Side-chain changes in a nanobody designed against a DUF4367 domain-containing protein

Target, a DUF4367 domain-containing protein from Bacillaceae: MILLFVVGCSNGQTLTKYNHDQLSEDLKKEGIDPKLPTRFPMAVKDAKIQMPPHKSAIYSVMFNGGDGEVFDLRIHSGDVTFEGDFEKEEVKINGKDGFYTEDKAGLDVNWKDGDYFYILSYQTIGLDTEVTKETMIEIAESFR

Starting nanobody, numbered sequentially along the chain: EVQLVESGGGLVQAGGSLRLSCVASGIIPENSLMAWYRQPPGNERDWVATIRRIVGQYADSVKGRFTVSRDNAKNTLYLQMNSLEPEDTATYYCWDERLQIWGQGTLVTVSS

The predicted pose of the binder on its target:
Amino acid sequence: MILLFVVGCSNGQTLTKYNHDQLSEDLKKEGIDPKLPTRFPMAVKDAKIQMPPHKSAIYSVMFNGGDGEVFDLRIHSGDVTFEGDFEKEEVKINGKDGFYTEDKAGLDVNWKDGDYFYILSYQTIGLDTEVTKETMIEIAESFR
Amino acid sequence: EVQLVESGGGLVQAGGSLRLSCVASGIIPENSLMAWYRQPPGNERDWVATIRRIVGQYADSVKGRFTVSRDNAKNTLYLQMNSLEPEDTATYYCWDERLQIWGQGTLVTVSS
């Protein structure tokens, strides 16, 4: 009974499984093979790749939910830089260093894993689906 | 209807510097990523640099020489180009991800 939760995810909510097989195939056709989320706080209706106009190190995926939820995933192939000063909160994503930001542009979780730098974003606007920092971290830790 | 307008191009000798600007005429979505591309004469448009908030990324050919930055208060994207080489000669374009729009371009010519 007590071992029901050893991880201490007291702030998480029950996440819905997402099957990323088709998205993974589509991104492989573009020449990249990133890890992708397997869980969201809502059912995902579709995932749309926003294609770069030409060869690019960056791909964007919009995950749309049934009630208007939109998660944006940006996948940077290779190393990134940090420009200017900002306040950020350091976090761990499956033991890897990352950071979290929250401002008028929404909630962001940023981390590097393998050859990719990931930015998962959610803009908080009056929906019933509740998305917190902990929600964002749980989604990020679902990447496989 | 948002338009992107680049400026700051011109003729410069190898080793020189230029600063390009891209001014948006309207509201850019707050979560949008912006980028610089360039099209060398007779070639396809190539990616140069990208920035969203404080996260930037550069093509290998320009790392260490070029710096992208964004001033949201002025609705402006910048590209600082240092140590310019003849191979940097191109028309430089600003691009916005969420709106999927391009500027008209600004020509940079680097002479030897």

All structures and effects on binding are a prediction model's estimates, presumably reasonable but not measured.

The first mutant changed binder arginine 52 to glutamate and tryptophan 95 to tyrosine. Arg52 had bonded to target Asp108 and Ser121 but lay against the like-charged Arg74; Trp95 had rested on target Pro53. The mutant ranked better and was carried forward. Glu52 formed a salt bridge with Arg74, while Tyr95 still touched Pro53. Relieving repulsion between the arginines may have outweighed placing an acid near Asp108, although neither change was tested alone.

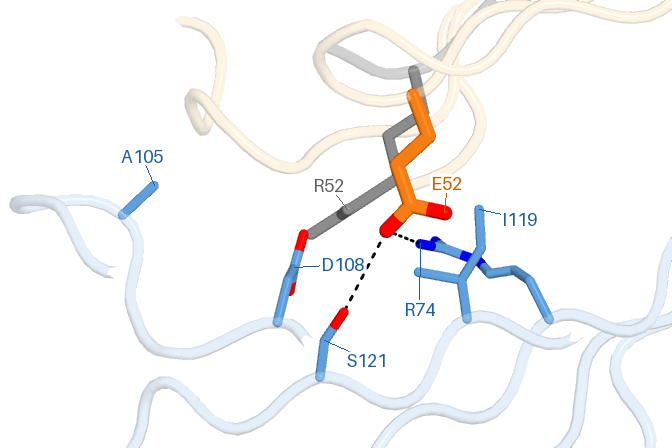
Arginine 52 (gray) to glutamate (orange), with target Arg74, Asp108 and Ser121 in blue. Only one of the repeated predictions is pictured each time, with dashes for its possible hydrogen bonds; the text counts only contacts that most of the models share.

Binder glutamate 30 to glutamine was paired with isoleucine 54 to histidine. Glu30 had sat near the similarly charged target Asp103, and Ile54 against target Phe82, Glu83 and Phe86. Predicted affinity was essentially unchanged, and neither change was kept. Gln30 touched target Ala105, while His54 retained Phe86 and a backbone hydrogen bond to Glu83. Reduced repulsion may have offset poorer packing.

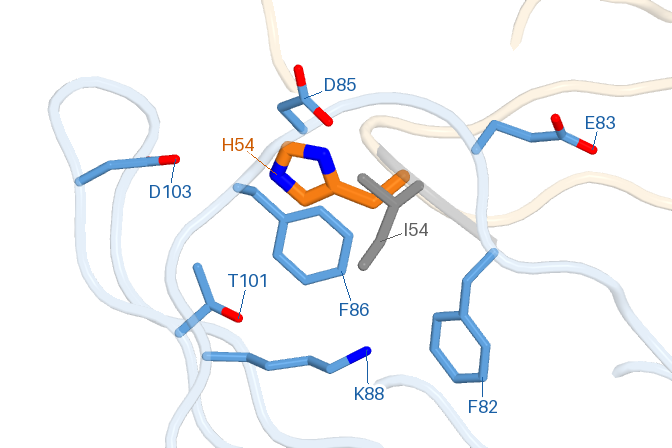
Isoleucine 54 to histidine, with target Phe82, Glu83 and Phe86.

Binder arginine 53, which lay on target Phe86 and formed salt bridges with Asp103 and Asp108, was changed to tyrosine. The predicted loss was large. The ring touched target Phe86 and Thr101 but could not replace the salt bridges, suggesting that this acidic patch favors a positive charge.

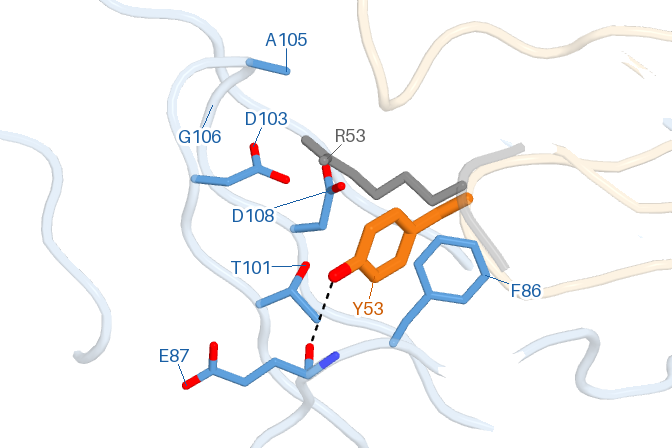
Arginine 53 to tyrosine, with target Phe86, Asp103 and Asp108.

Changing binder glutamate 30 to isoleucine removed the acid near target Asp103. This mutant ranked worse. Ile30 met target Ala105, and framework contacts shifted, with binder Arg45 releasing target His54. A branched hydrophobic group may be poorly suited beside the aspartate.

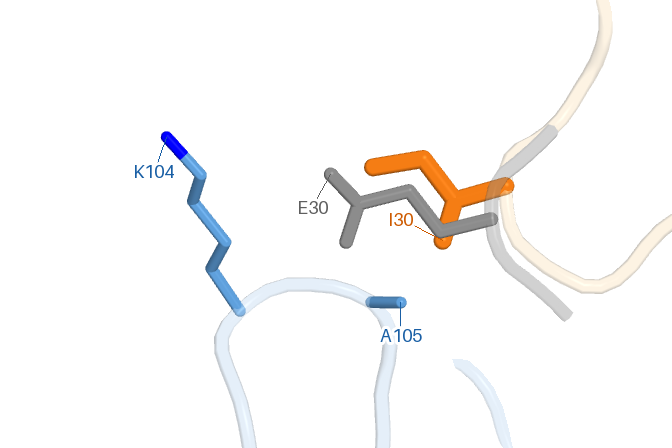
Glutamate 30 to isoleucine, with target Lys104 and Ala105.

Binder tyrosine 95, resting on target Pro53, was changed to histidine. The mutant ranked about level with the best design so far and was not adopted. His95 still touched the proline, suggesting that another flat ring could serve, although binder Glu97 lost its bonds to target Ser60 and Arg74.

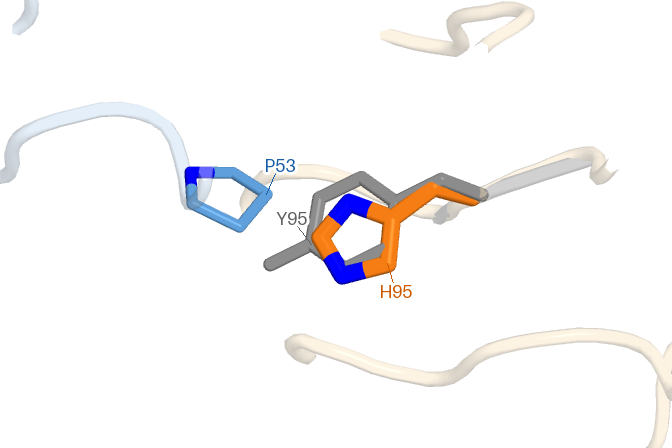
Tyrosine 95 to histidine, with target Pro53.

Binder isoleucine 54 to phenylalanine was combined with valine 55 to tyrosine. Ile54 had contacted target Phe82, Glu83 and Phe86, and Val55 a hydrophobic patch of target Val80, Phe82, Phe117 and Ile119. The pair was expected to reduce affinity. Phe54 reached target Thr101, and Tyr55 added hydrogen bonds to target Asp108 and Asn110, but the larger rings may have crowded the site.

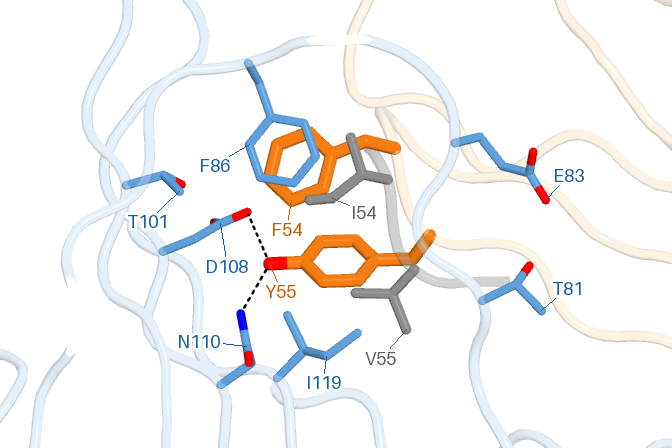
Isoleucine 54 to phenylalanine and valine 55 to tyrosine, with target Phe86, Asp108 and Asn110.

Binder arginine 53 to alanine shortened the side chain that reached target Phe86, Asp103 and Asp108. The result was a predicted loss. Ala53 made no lasting contact with the target, again pointing to the value of the salt bridges.

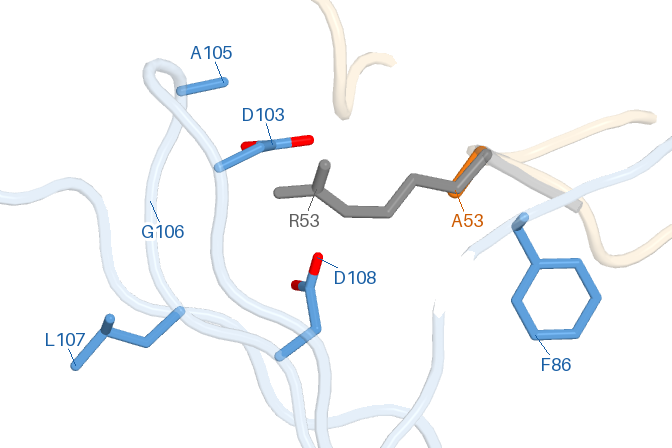
Arginine 53 to alanine, with target Phe86, Asp103 and Asp108.

Binder valine 55, seated on target Val80, Phe82, Phe117 and Ile119, was changed to methionine. The mutant ranked worse. Met55 touched the same residues, so its contacts did not explain the difference; a short, less flexible side chain may simply fit more readily.

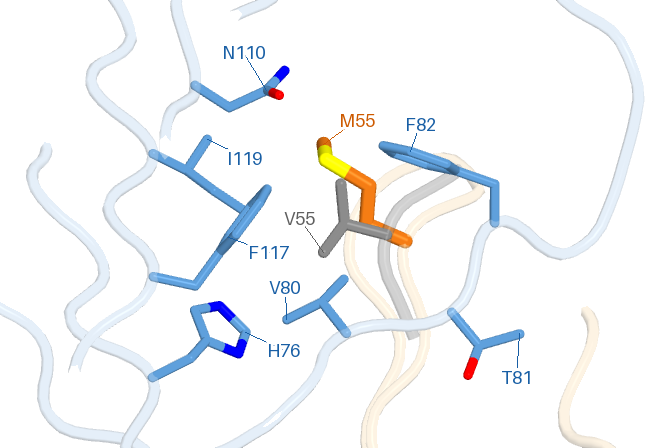
Valine 55 to methionine, with target Val80, Phe82, Phe117 and Ile119.

Binder asparagine 31 to phenylalanine and leucine 33 to glycine replaced residues touching target Ala105 and Arg74, respectively. Together they were expected to reduce affinity. Phe31 spread over target Ala105, Gly106, Ser121 and Gln123, whereas Gly33 scarcely reached Arg74. Lost leucine packing or a looser loop may have outweighed the ring's new contacts.

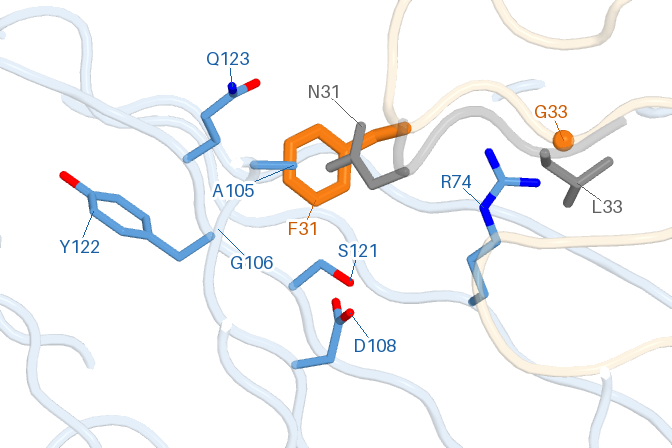
Asparagine 31 to phenylalanine and leucine 33 to glycine, with target Arg74, Ala105 and Gln123.

Binder glutamate 30, near target Asp103, was changed to valine, and tyrosine 95, on target Pro53, to phenylalanine. A predicted loss followed. Val30 touched target Ala105, and Phe95 stayed on the proline. The resemblance to the Ile30 mutant suggested a cost at position 30, though the missing tyrosine hydroxyl could also have mattered.

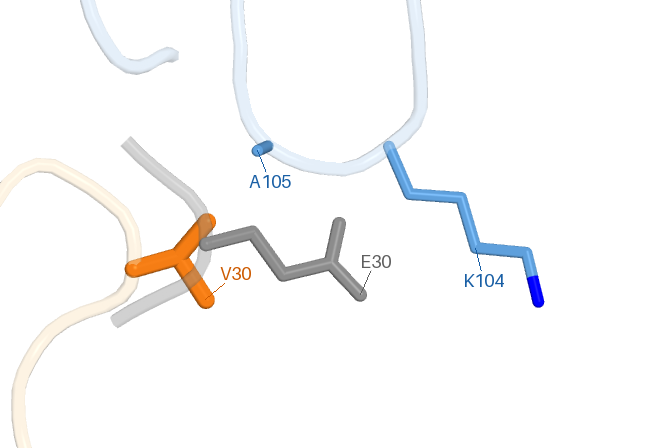
Glutamate 30 to valine, with target Lys104 and Ala105.

Binder isoleucine 54 to valine was paired with glycine 56 to alanine. The old residues had made backbone hydrogen bonds with target Glu83 and Thr81, respectively, and Ile54 also touched Phe82 and Phe86. The mutant was expected to enhance affinity and became the best design so far. The backbone pairing persisted, and Val54 lay against target Glu83, Gly84 and Phe86. Alanine may have stiffened the segment, or valine fitted more easily; the contacts did not settle this.

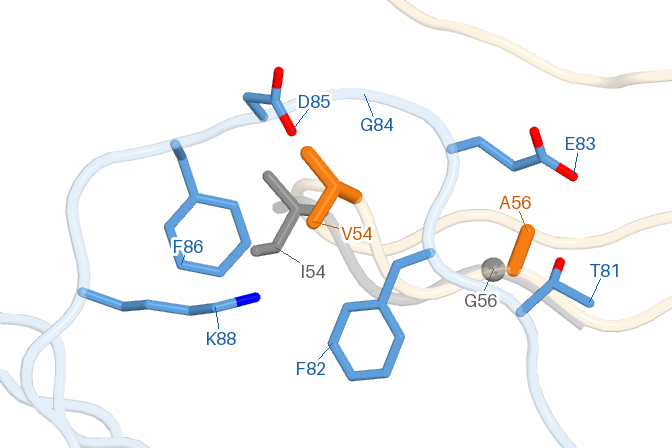
Isoleucine 54 to valine and glycine 56 to alanine, with target Thr81, Glu83 and Phe86.

Binder valine 55, on the target's hydrophobic patch, was changed to asparagine, and tyrosine 58, hydrogen-bonded to target Glu83, to threonine. This mutant ranked far worse. Asn55 kept target Phe82 and Ile119 but lost Val80 and Phe117, while Thr58 only grazed Glu83. Both a polar amide in nonpolar surroundings and the lost hydrogen bond plausibly contributed.

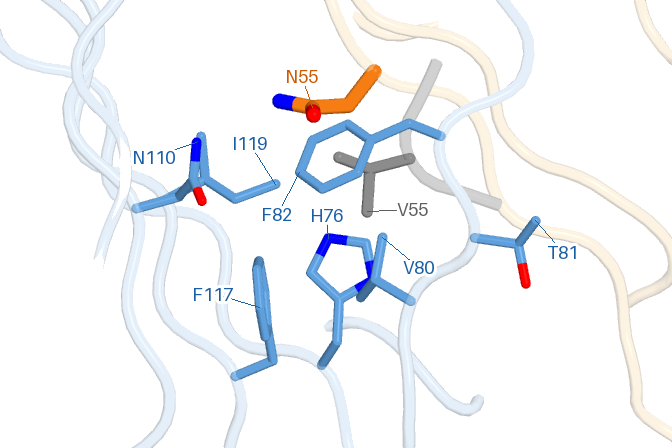
Valine 55 to asparagine, with target Val80, Phe82, Phe117 and Ile119.

Binder asparagine 31 to methionine accompanied tyrosine 95 to isoleucine. Asn31 had hydrogen-bonded to target Arg74 and the Ala105 backbone, and Tyr95 had covered target Pro53. A large predicted loss resulted. Neither new residue held a stable contact, suggesting that two separate footholds had been given up at once.

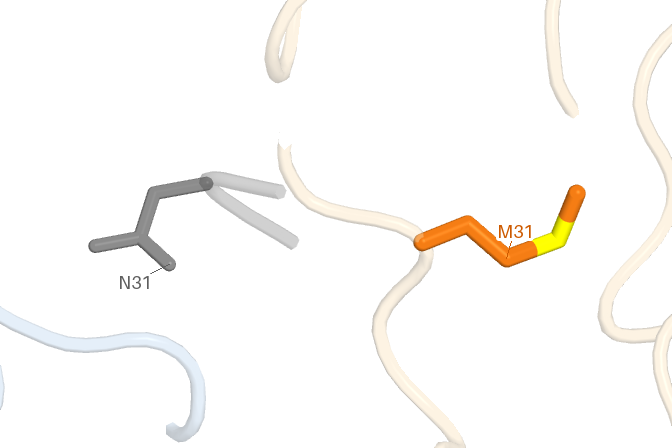
Asparagine 31 to methionine, with the old binder overlaid on the new pose and no target residue near enough to draw.

Binder glutamate 30, still near target Asp103, was changed to serine. This gave a predicted gain and was carried forward. Ser30 hydrogen-bonded to Asp103, while binder Glu52 and Arg53 gained hydrogen bonds to target Ser121 and Thr101, respectively. The small hydroxyl group probably helped by replacing repulsion with a bond that glutamine, isoleucine and valine had not formed.

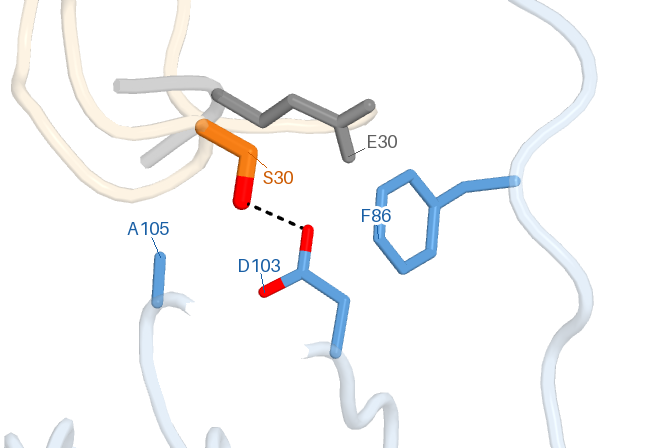
Glutamate 30 to serine, with target Asp103 and Ala105.

Binder arginine 53 was changed to methionine. Besides engaging target Phe86, Asp103 and Asp108, the arginine now hydrogen-bonded to Thr101 and Gly106. The mutant ranked worse than the best design so far. Met53 lay against Phe86 and Asp108 without any of the polar bonds, so length and packing alone appeared insufficient.

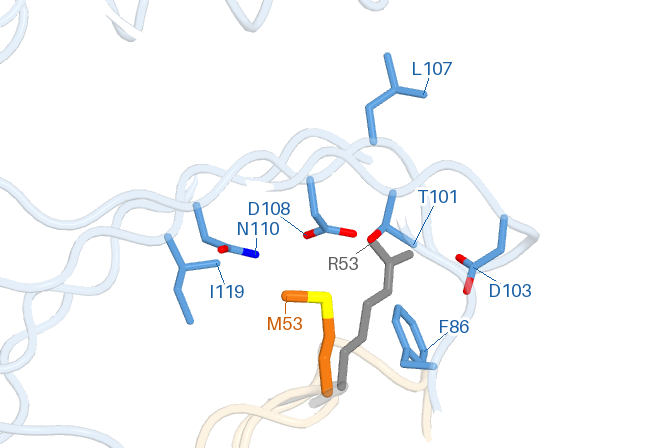
Arginine 53 to methionine, with target Phe86, Thr101, Asp103 and Asp108.

Binder serine 30 to arginine was combined with isoleucine 51 to histidine. Ser30 had bonded to target Asp103, while Ile51 only brushed target Glu83. The pair was expected to reduce affinity sharply. His51 remained peripheral, and Arg30 formed salt bridges with target Asp103 and Asp108, but binder Asn31 lost its hold on target Ala105. Arg30 may have displaced its neighbor and competed with binder Arg53, although a cost from His51 could not be excluded.

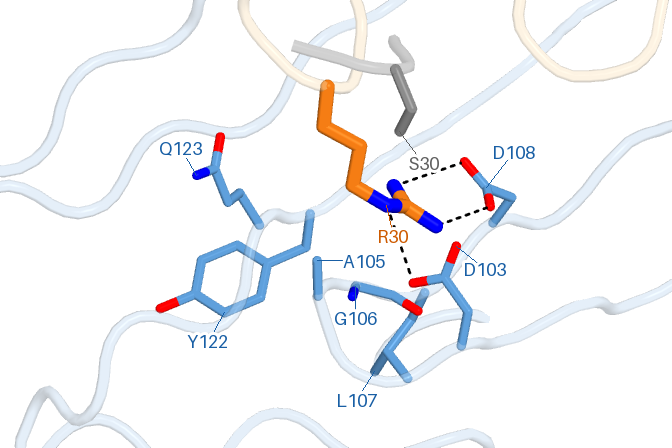
Serine 30 to arginine, with target Asp103, Ala105 and Asp108 and the old binder overlaid on the new pose.

Binder leucine 33 to methionine and glutamate 52 to tyrosine altered two partners of target Arg74, the first a packing contact and the second a salt bridge. The ranking hardly moved, and neither was retained. Met33 additionally reached target Ile58; Tyr52 lay on Arg74 and hydrogen-bonded to target Asp108 and Ser121. These contacts, with less repulsion from Asp108, may have balanced the lost salt bridge and hydrogen bonds lost by binder Arg53.

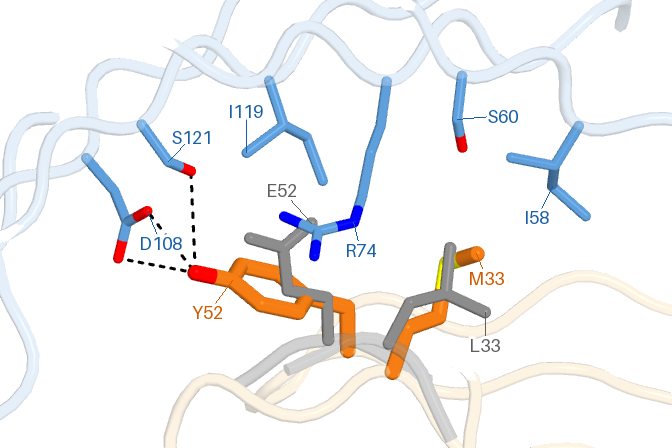
Leucine 33 to methionine and glutamate 52 to tyrosine, with target Ile58, Arg74 and Asp108.

Binder leucine 33, against target Arg74, was changed to tyrosine, and arginine 53, bonded to target Thr101, Asp103, Gly106 and Asp108, to lysine. The outcome was a predicted loss. Tyr33 added contact with target Ile58, while Lys53 kept the salt bridges but not the hydrogen bonds. Binder Ser30 and Asn31 also lost bonds. Charge alone may not replace arginine's branched hydrogen-bonding group, though the tyrosine could share responsibility.

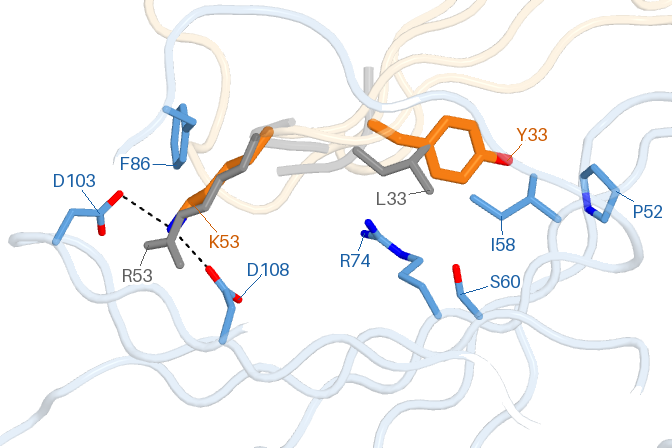
Leucine 33 to tyrosine and arginine 53 to lysine, with target Ile58, Arg74, Asp103 and Asp108.

The best design overall ranked far better than the start. It carried glutamate 30 to serine, arginine 52 to glutamate, isoleucine 54 to valine, glycine 56 to alanine and tryptophan 95 to tyrosine, and its interface was predicted with confidence.

Final sequence: EVQLVESGGGLVQAGGSLRLSCVASGIIPSNSLMAWYRQPPGNERDWVATIERVVAQYADSVKGRFTVSRDNAKNTLYLQMNSLEPEDTATYYCYDERLQIWGQGTLVTVSS

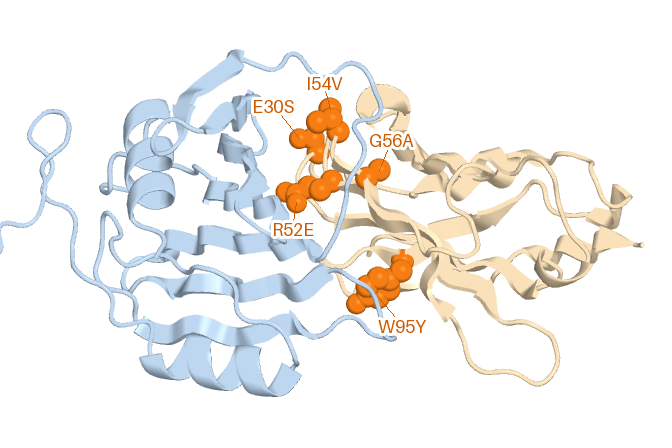
The final complex, with the target pale blue, the binder pale orange and side chains differing from the start as orange spheres.

The predictions favored an interface centered on the binder's second complementarity-determining region. Arginine at position 53, facing target Asp103 and Asp108, outranked every replacement tried. Compact valine at 55 suited the hydrophobic patch, flanked by small residues at 54 and 56 whose backbones paired with target Glu83 and Thr81. Beside target Arg74, designs with glutamate or tyrosine at 52 ranked well, though neither was tested alone. Outside this loop, the predictions favored serine at 30 for target Asp103, retention of binder Asn31, Leu33 and, within the loop, Tyr58, and a ring at 95 over target Pro53. They disfavored uncharged residues at 53, longer or polar ones at 55, and branched hydrophobic residues or possibly arginine at 30, even where those side chains added contacts.